The target is eL30, a protein of the eukaryotic large ribosomal subunit. The site spans one face of a helix, the neighbouring strands and loops, and parts of both chain ends. The binder is a 125-residue nanobody. All structures and binding effects here are computed, not measured.

Target sequence: MAKKSKKNAGDNINAKLQLVMKSGKYQFGRKSCLKALRTGKGKLVVVSSNCPPIQRSVIEYYAMLSKCGVHDYHGDNNDLGTACGKLFRISCLIITDVGDSDIIKTNE

Starting nanobody: EVQLLESGGGEVQPGGSLRLSCAASGFTLSHYSMSWYRQAPGKQREWVSTILTSGSTTYAESVKGRFTISRDNAKNTLYLQMSSLRAEDTAVYYCAKLDIVFVGLPARDDHVGYWGQGTLVTVKP

Predicted complex (target, then binder):
């Protein structure tokens, strides 16, 4: 028996990311992500699908300690770079201020 | 296209066991945090369990010790092994691909990116 998946209301992640790029604060790269997580400034870390598993595990650990959300982006580091409007690959980025974006839903 | 296809539901007596499966296509399952949810008739959908990309697992208090979430990366399939089933476990069970996870906390349903269609589990008296 085949069953279809349904998109949730929040599946327009690229548009939400672009609004963060326009109105929020963020940093790219492993070093910046870990620094922001260690200092408690991160609100959401976004990780590409091809981020190495060990690196992903470290990010998850620090995100847990700092109560930062983790988004596993549905796309590789090329796709994530393009989604952020950049000409370079992005394996991970951290959002420290969402600005006008509702990328982090306020609902419990 | 992302697809989540649940199976393995059925009728079972109290104390019985079932294993639910969720076949994923359109993405590599092990690259994302995945959850099971359930919805009993007339009730709100509730979170059951989450497996993180790291393999770490968390469970709702009502199912701890009875349910085990796992995955098989070679088959791109998520599992929920249910044992010691009770009447209160009767529900439609949904596989969910998470957009956002707060590690160590229950998965929030408004942070789910994709839902499966569900598979019914009935625990009969």
């Amino acid at each position: 028996m085949a069953k279809k998946s349904k998109k949730n209301a929040g599946d327009n992640i690229n548009a939400k990311l672009q609004l963060v790029m326009k109105s929020g604060k963020y940093q790219f790269g492993r070093k910046s992500c870990l620094k922001a997580l260690r200092t408690g400034k991160g609100k959401l870390v976004v990780v590409s699908s091809n981020c190495p598993p060990i690196q992903r595990s470290v990010i998850e650990y620090y995100a847990m300690l700092s109560k930062c959300g983790v988004h596993d982006y549905h796309g590789d580091n090329n796709d994530l770079g393009t989604a952020c409007g950049k000409l370079f690959r992005i394996s991970c980025l951290i959002i420290t201020d969402v600005g006008d974006s509702d990328i982090i839903k306020t609902n419990e | 296209e992302v697809q989540l296809l649940e199976s393995g539901g059925g009728e079972v007596q109290p104390g019985g066991s079932l294993r639910l499966s969720c076949a994923a296509s359109g993405f590599t399952l092990s690259h994302y945090s995945m959850s099971w949810y359930r919805q009993a008739p007339g009730k709100q959908r509730e979170w059951v369990s989450t497996i993180l990309t790291s393999g770490s697992t968390t469970y709702a208090e009502s199912v701890k010790g009875r349910f085990t979430i796992s995955r098989d990366n070679a088959k791109n399939t998520l599992y929920l092994q249910m044992s010691s089933l009770r009447a209160e476990d009767t529900a439609v069970y949904y596989c969910a691909k998470l957009d956002i996870v707060f590690v160590g906390l229950p998965a929030r349903d408004d942070h789910v990116g994709y839902w499966g269609q569900g598979t019914l589990v009935t625990v009969k008296p």

Numbering runs sequentially along each chain, not by an antibody scheme. Each trial is made from, and compared with, the best design so far, called the parent sequence.

## Trial 1: T53A

The predicted grip of the T53A variant tightens. In CDR2, Thr53 rests against target Arg56 and hydrogen-bonds to target Glu60, whereas alanine only grazes them and target Asp72. Lost contacts don't explain a gain, though a smaller residue may let the loop settle more comfortably. T53A is carried forward.

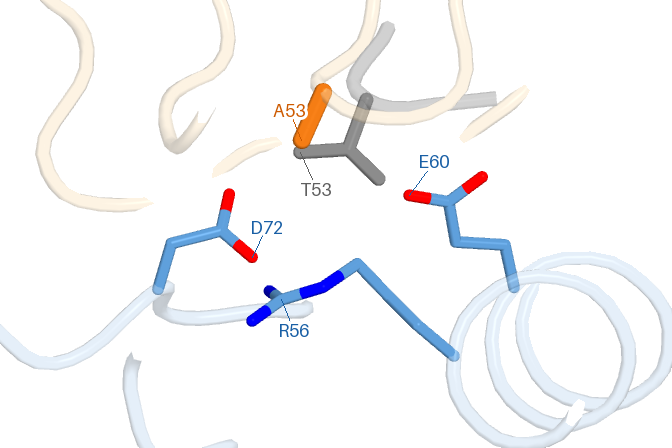
T53A beside target Arg56, Glu60 and Asp72, with the old side chain gray, the new one orange and target residues blue. Throughout, dashed lines are the polar contacts of just the one model drawn; a bond that most other predictions lack is treated as absent in the text.

## Trial 2: I100V

In silico, I100V should leave affinity about the same. The shortened CDR3 side chain trades target Leu44 and Ile104 for target Gly69 and Lys105, and new contacts elsewhere may help balance the exchange. Ile100 stays.

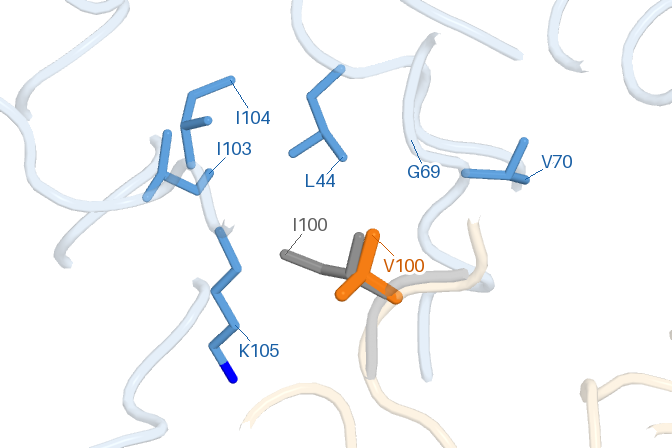
I100V among target Leu44, Gly69, Ile104 and Lys105.

## Trial 3: S54T

S54T yields a binder predicted to grip less firmly. Either residue at this CDR2 position hydrogen-bonds to target Glu60, but distant backbone-mediated bonds to target Ser5 and Asn8 disappear. The added methyl may nudge the binder's seating. Ser54 stays.

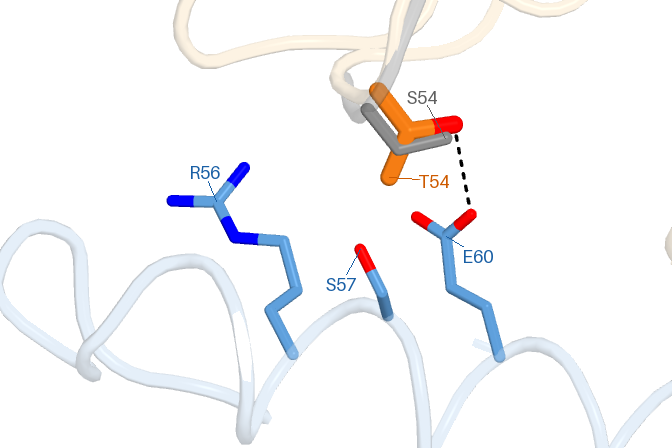
S54T near target Arg56, Ser57 and Glu60.

## Trial 4: V103P

With V103P, binding is expected to increase greatly. In CDR3, Val103 touches only target Met64, while proline also reaches target Ala63 and Val70. Its ring probably fits this nonpolar patch between helix and strand, and may stiffen the loop too. V103P joins the parent sequence.

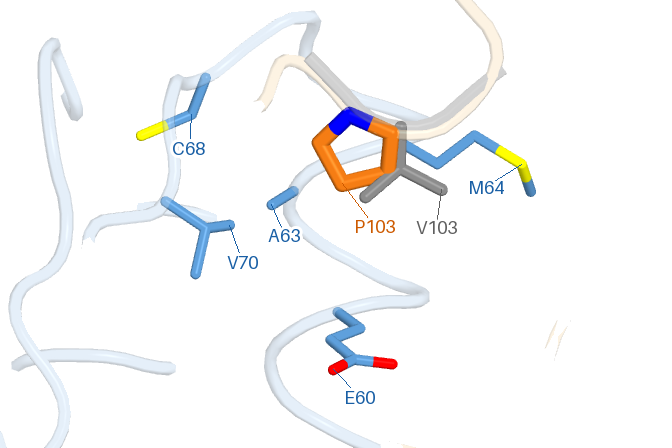
V103P with target Ala63, Met64 and Val70.

## Trial 5: S56F and A107P

The modelled grip of the S56F, A107P variant hardly moves. Neither original residue has a lasting target contact. Afterwards, Phe56 in CDR2 just brushes target Met64, and Pro107 in CDR3 remains unengaged. Some contacts with target Asp72 and Val70 lapse without evident cost. Neither change is kept.

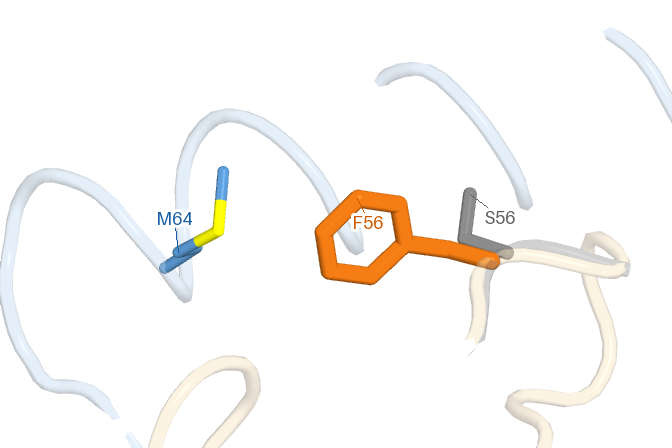
S56F near target Met64.

## Trial 6: S33K

Computationally, S33K should lower affinity sharply. Ser33 in CDR1 hydrogen-bonds to target Asp72 through both backbone and side chain. Lysine forms salt bridges with target Glu60 and Asp72, but the binder shifts and its Tyr32 loses target Asp72, Tyr73 and His74. The charge suits this acidic spot, yet the length apparently does not. Ser33 stays.

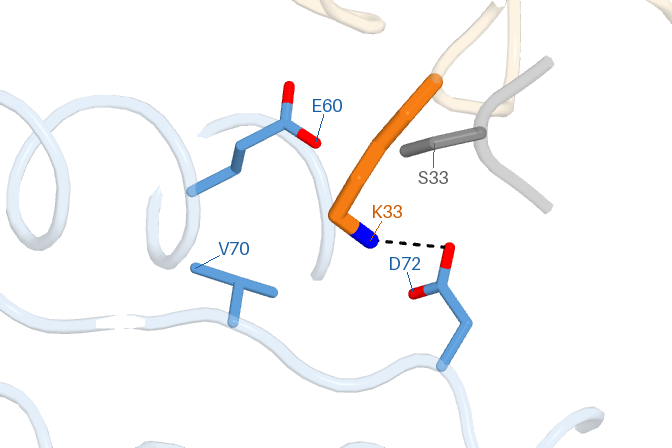
S33K with target Glu60, Val70 and Asp72.

## Trial 7: Y32F and F102Y

Together, Y32F and F102Y give a binder predicted to hold on more firmly. In CDR1, Phe32 still lies against target Asp72, Tyr73 and His74, giving up the hydroxyl's bond to the Tyr73 backbone. In CDR3, Tyr102 covers target Lys67, Cys68 and Gly69 as phenylalanine does. The contacts don't explain the gain, and neither change can be credited alone. Both are carried forward.

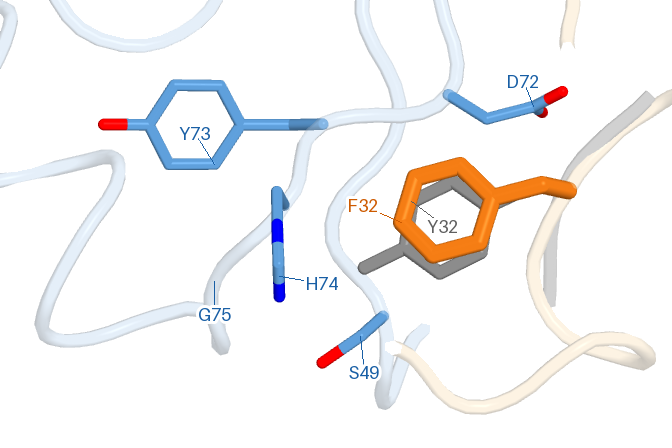
Y32F against target Asp72, Tyr73 and His74.

## Trial 8: S54R

With S54R, binding is expected to fall far below that of the parent sequence. Arginine replaces serine's side-chain hydrogen bond to target Glu60 with a salt bridge. Nearby, however, binder Leu52 loses target Glu60 and binder Ser33 loses a bond to target Asp72. The extra bulk seems to unsettle its neighbours, and the change is dropped.

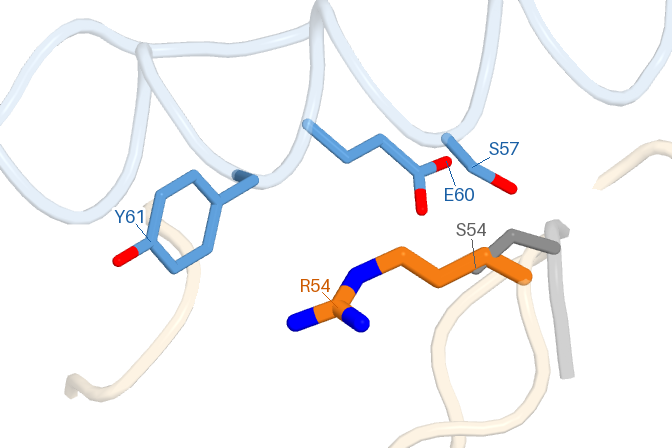
S54R beside target Ser57, Glu60 and Tyr61.

## Trial 9: Y102R

The computed grip of the Y102R variant loosens. The tyrosine ring lies over target Lys67, Cys68 and Gly69, while arginine leaves them to pair with target Glu108. A salt bridge to a presumably mobile chain end may be a poor substitute for aromatic packing. Tyr102 stays.

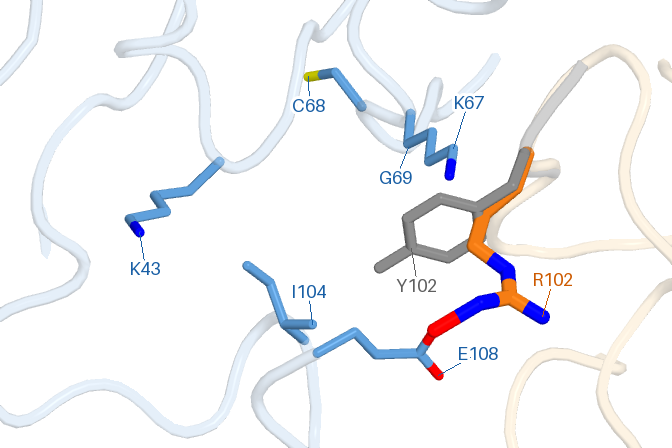
Y102R with target Lys67, Cys68, Gly69 and Glu108.

## Trial 10: F32I and G104E

In silico, F32I with G104E should cut affinity substantially. Binder Ile32 retains target Asp72 but loses the ring's contacts with target Tyr73 and His74. In CDR3, Glu104 presses on target Met64, which glycine only skims. Lost aromatic packing and a charge against a nonpolar side chain could each hurt. Neither change is kept.

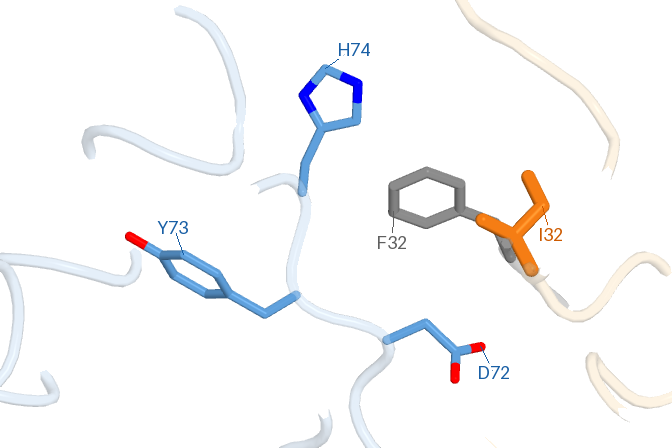
F32I beside target Asp72, Tyr73 and His74.

## Trial 11: S54D and R108G

S54D plus R108G yields a binder predicted to grip far less firmly. In the parent sequence, Ser54 bonds to target Glu60, and Arg108 in CDR3 bonds to the backbone of target Asn107. The variant cannot be placed reliably, so its contacts are unknown. Repulsion between binder Asp54 and target Glu60 is plausible, but the lost arginine may matter too. Both changes are dropped.

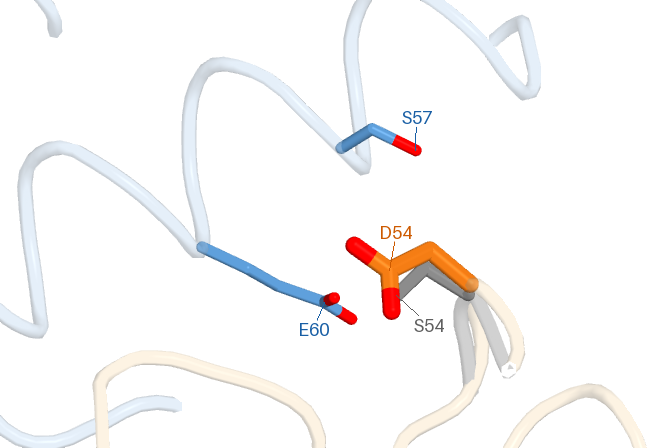
S54D laid onto the parent sequence's pose, near target Ser57 and Glu60.

## Trial 12: D110S and H111Y

With D110S and H111Y in CDR3, binding is expected to decrease. Binder Asp110 hydrogen-bonds to target Asn107, whereas serine engages target Glu108 instead. Binder His111 bonds to the backbone of target Lys105, whereas tyrosine finds no stable partner. A poorer hold on the target's tail may be responsible. Neither change is kept.

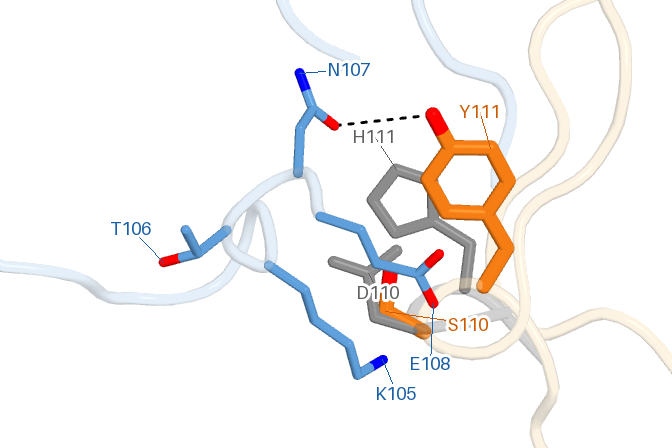
D110S and H111Y along target Lys105, Thr106, Asn107 and Glu108.

## Trial 13: H31D and H111Y

The predicted grip of the H31D, H111Y variant is essentially unchanged. In CDR1, Asp31 keeps histidine's contact with target Ser49 and adds a backbone hydrogen bond to target Arg56. This time binder Tyr111 preserves the bond to target Lys105 and also leans on target Ile104. That casts suspicion on D110S in the previous trial, although neither pairing isolates it. The parent sequence stands.

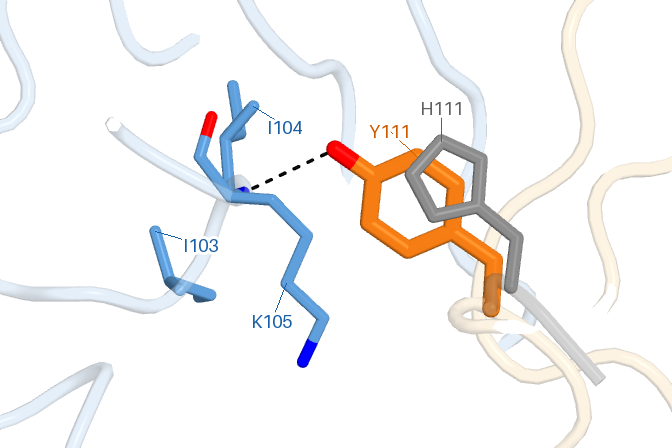
H111Y near target Ile103, Ile104 and Lys105.

## Trial 14: V112A

By calculation, V112A should not appreciably alter affinity. Val112 in CDR3 has no persistent target contact in the parent sequence, and alanine scarcely reaches target Lys105, so the side chain probably contributes little. Val112 stays.

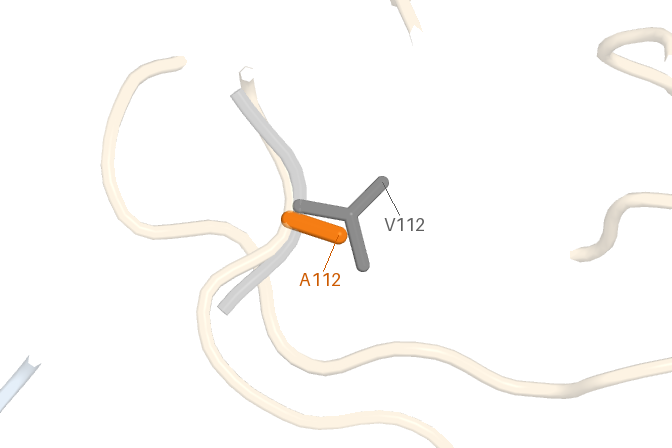
V112A, with no target residue close enough to be drawn.

## Trial 15: S33H

S33H produces a binder with a much weaker predicted grip. Histidine still hydrogen-bonds to target Asp72, but serine's backbone bond to it is gone, and binder Val101 no longer packs against target Val70. As with lysine, the likely problem is lack of room. Ser33 stays.

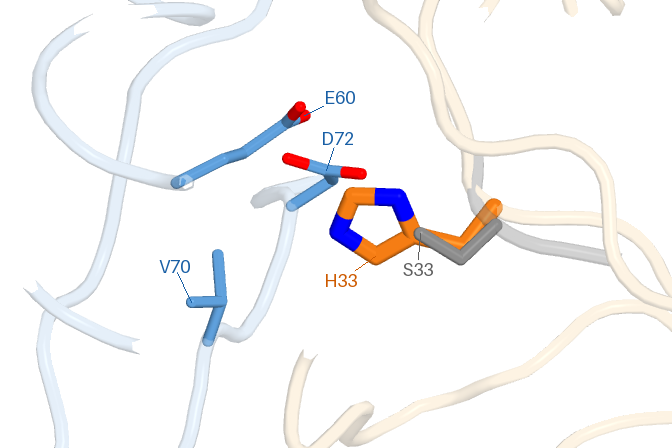
S33H with target Glu60, Val70 and Asp72.

## Trial 16: P103M and G104L

With P103M and G104L, binding is expected to drop steeply. Binder Pro103 nestles among target Glu60, Ala63, Met64 and Val70, with binder Gly104 at the fringe of Met64. The variant has no trustworthy modelled arrangement. Replacing both proline and glycine may spoil the loop's shape, however hydrophobic the substitutes. Both changes are dropped.

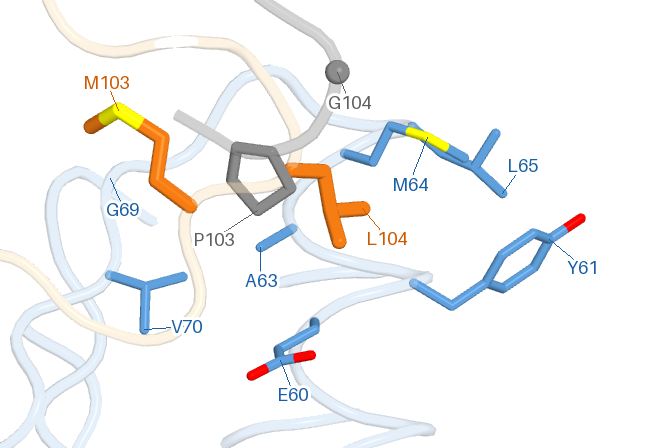
P103M and G104L laid onto the parent sequence's pose, near target Glu60, Ala63, Met64 and Val70.

## Trial 17: P103S and G104K

The computed grip of the P103S, G104K variant loosens greatly. Again, no dependable placement emerges. Polar residues would poorly suit the patch around target Met64 that proline covers, but the nonpolar pair also fares badly, so loop geometry is a likelier common cause. The parent sequence stands.

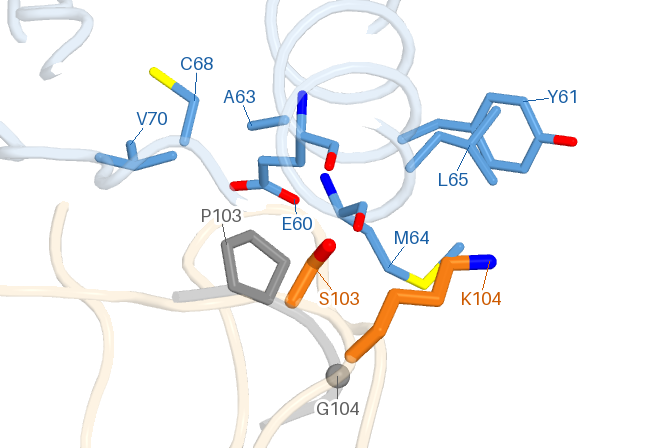
P103S and G104K laid onto the parent sequence's pose, near target Ala63, Met64 and Val70.

## Trial 18: Y114Q

In silico, Y114Q should leave affinity roughly level. Tyr114, at the end of CDR3, rests on target Ser5 and Lys7, while glutamine holds neither. This packing against the target's N-terminal stretch appears dispensable. The change is not kept.

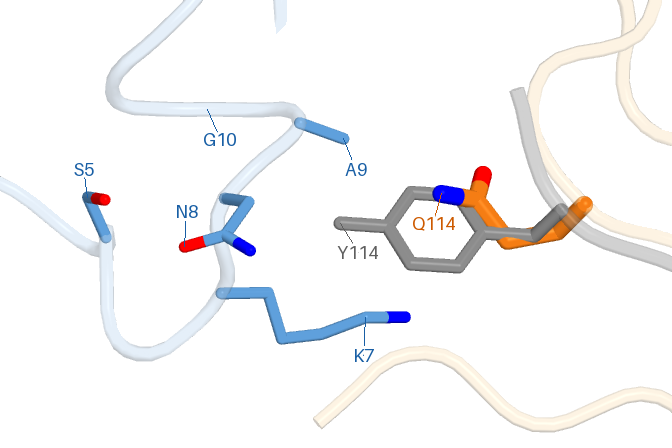
Y114Q near target Ser5, Lys7 and Asn8.

## What the target wants

The best design comes from trial 7. It carries Y32F, T53A, F102Y and V103P, and is predicted to bind far better than the starting nanobody.

Final sequence: EVQLLESGGGEVQPGGSLRLSCAASGFTLSHFSMSWYRQAPGKQREWVSTILASGSTTYAESVKGRFTISRDNAKNTLYLQMSSLRAEDTAVYYCAKLDIVYPGLPARDDHVGYWGQGTLVTVKP

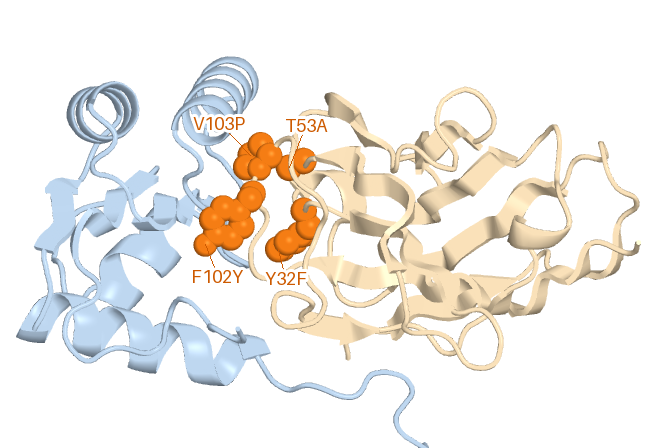
The whole final complex, with the target pale blue, the binder pale orange and side chains that differ from the start as orange spheres.

The predictions favor a CDR3 that pairs its Val101 backbone with target Val70, lays an aromatic residue at 102 over target Lys67 to Gly69, and sets Pro103 against target Ala63, Met64 and Val70. Glycine is the safest choice at binder position 104, though it is never changed alone. In CDR1 and CDR2, they favor an aromatic ring at 32 and small residues facing the target's acids: Ser33 at target Asp72, and Ala53 and Ser54 near target Glu60. Binder Asp110 is probably worth keeping, while binder positions 31, 56, 100, 107, 112 and 114 tolerate the substitutions tried.

The predictions argue against enlarging binder Ser33 or Ser54, replacing the proline-glycine pair, or sacrificing fit for charge. Each change that gives the new side chain a salt bridge lowers predicted binding, which suggests that shape comes first at this site.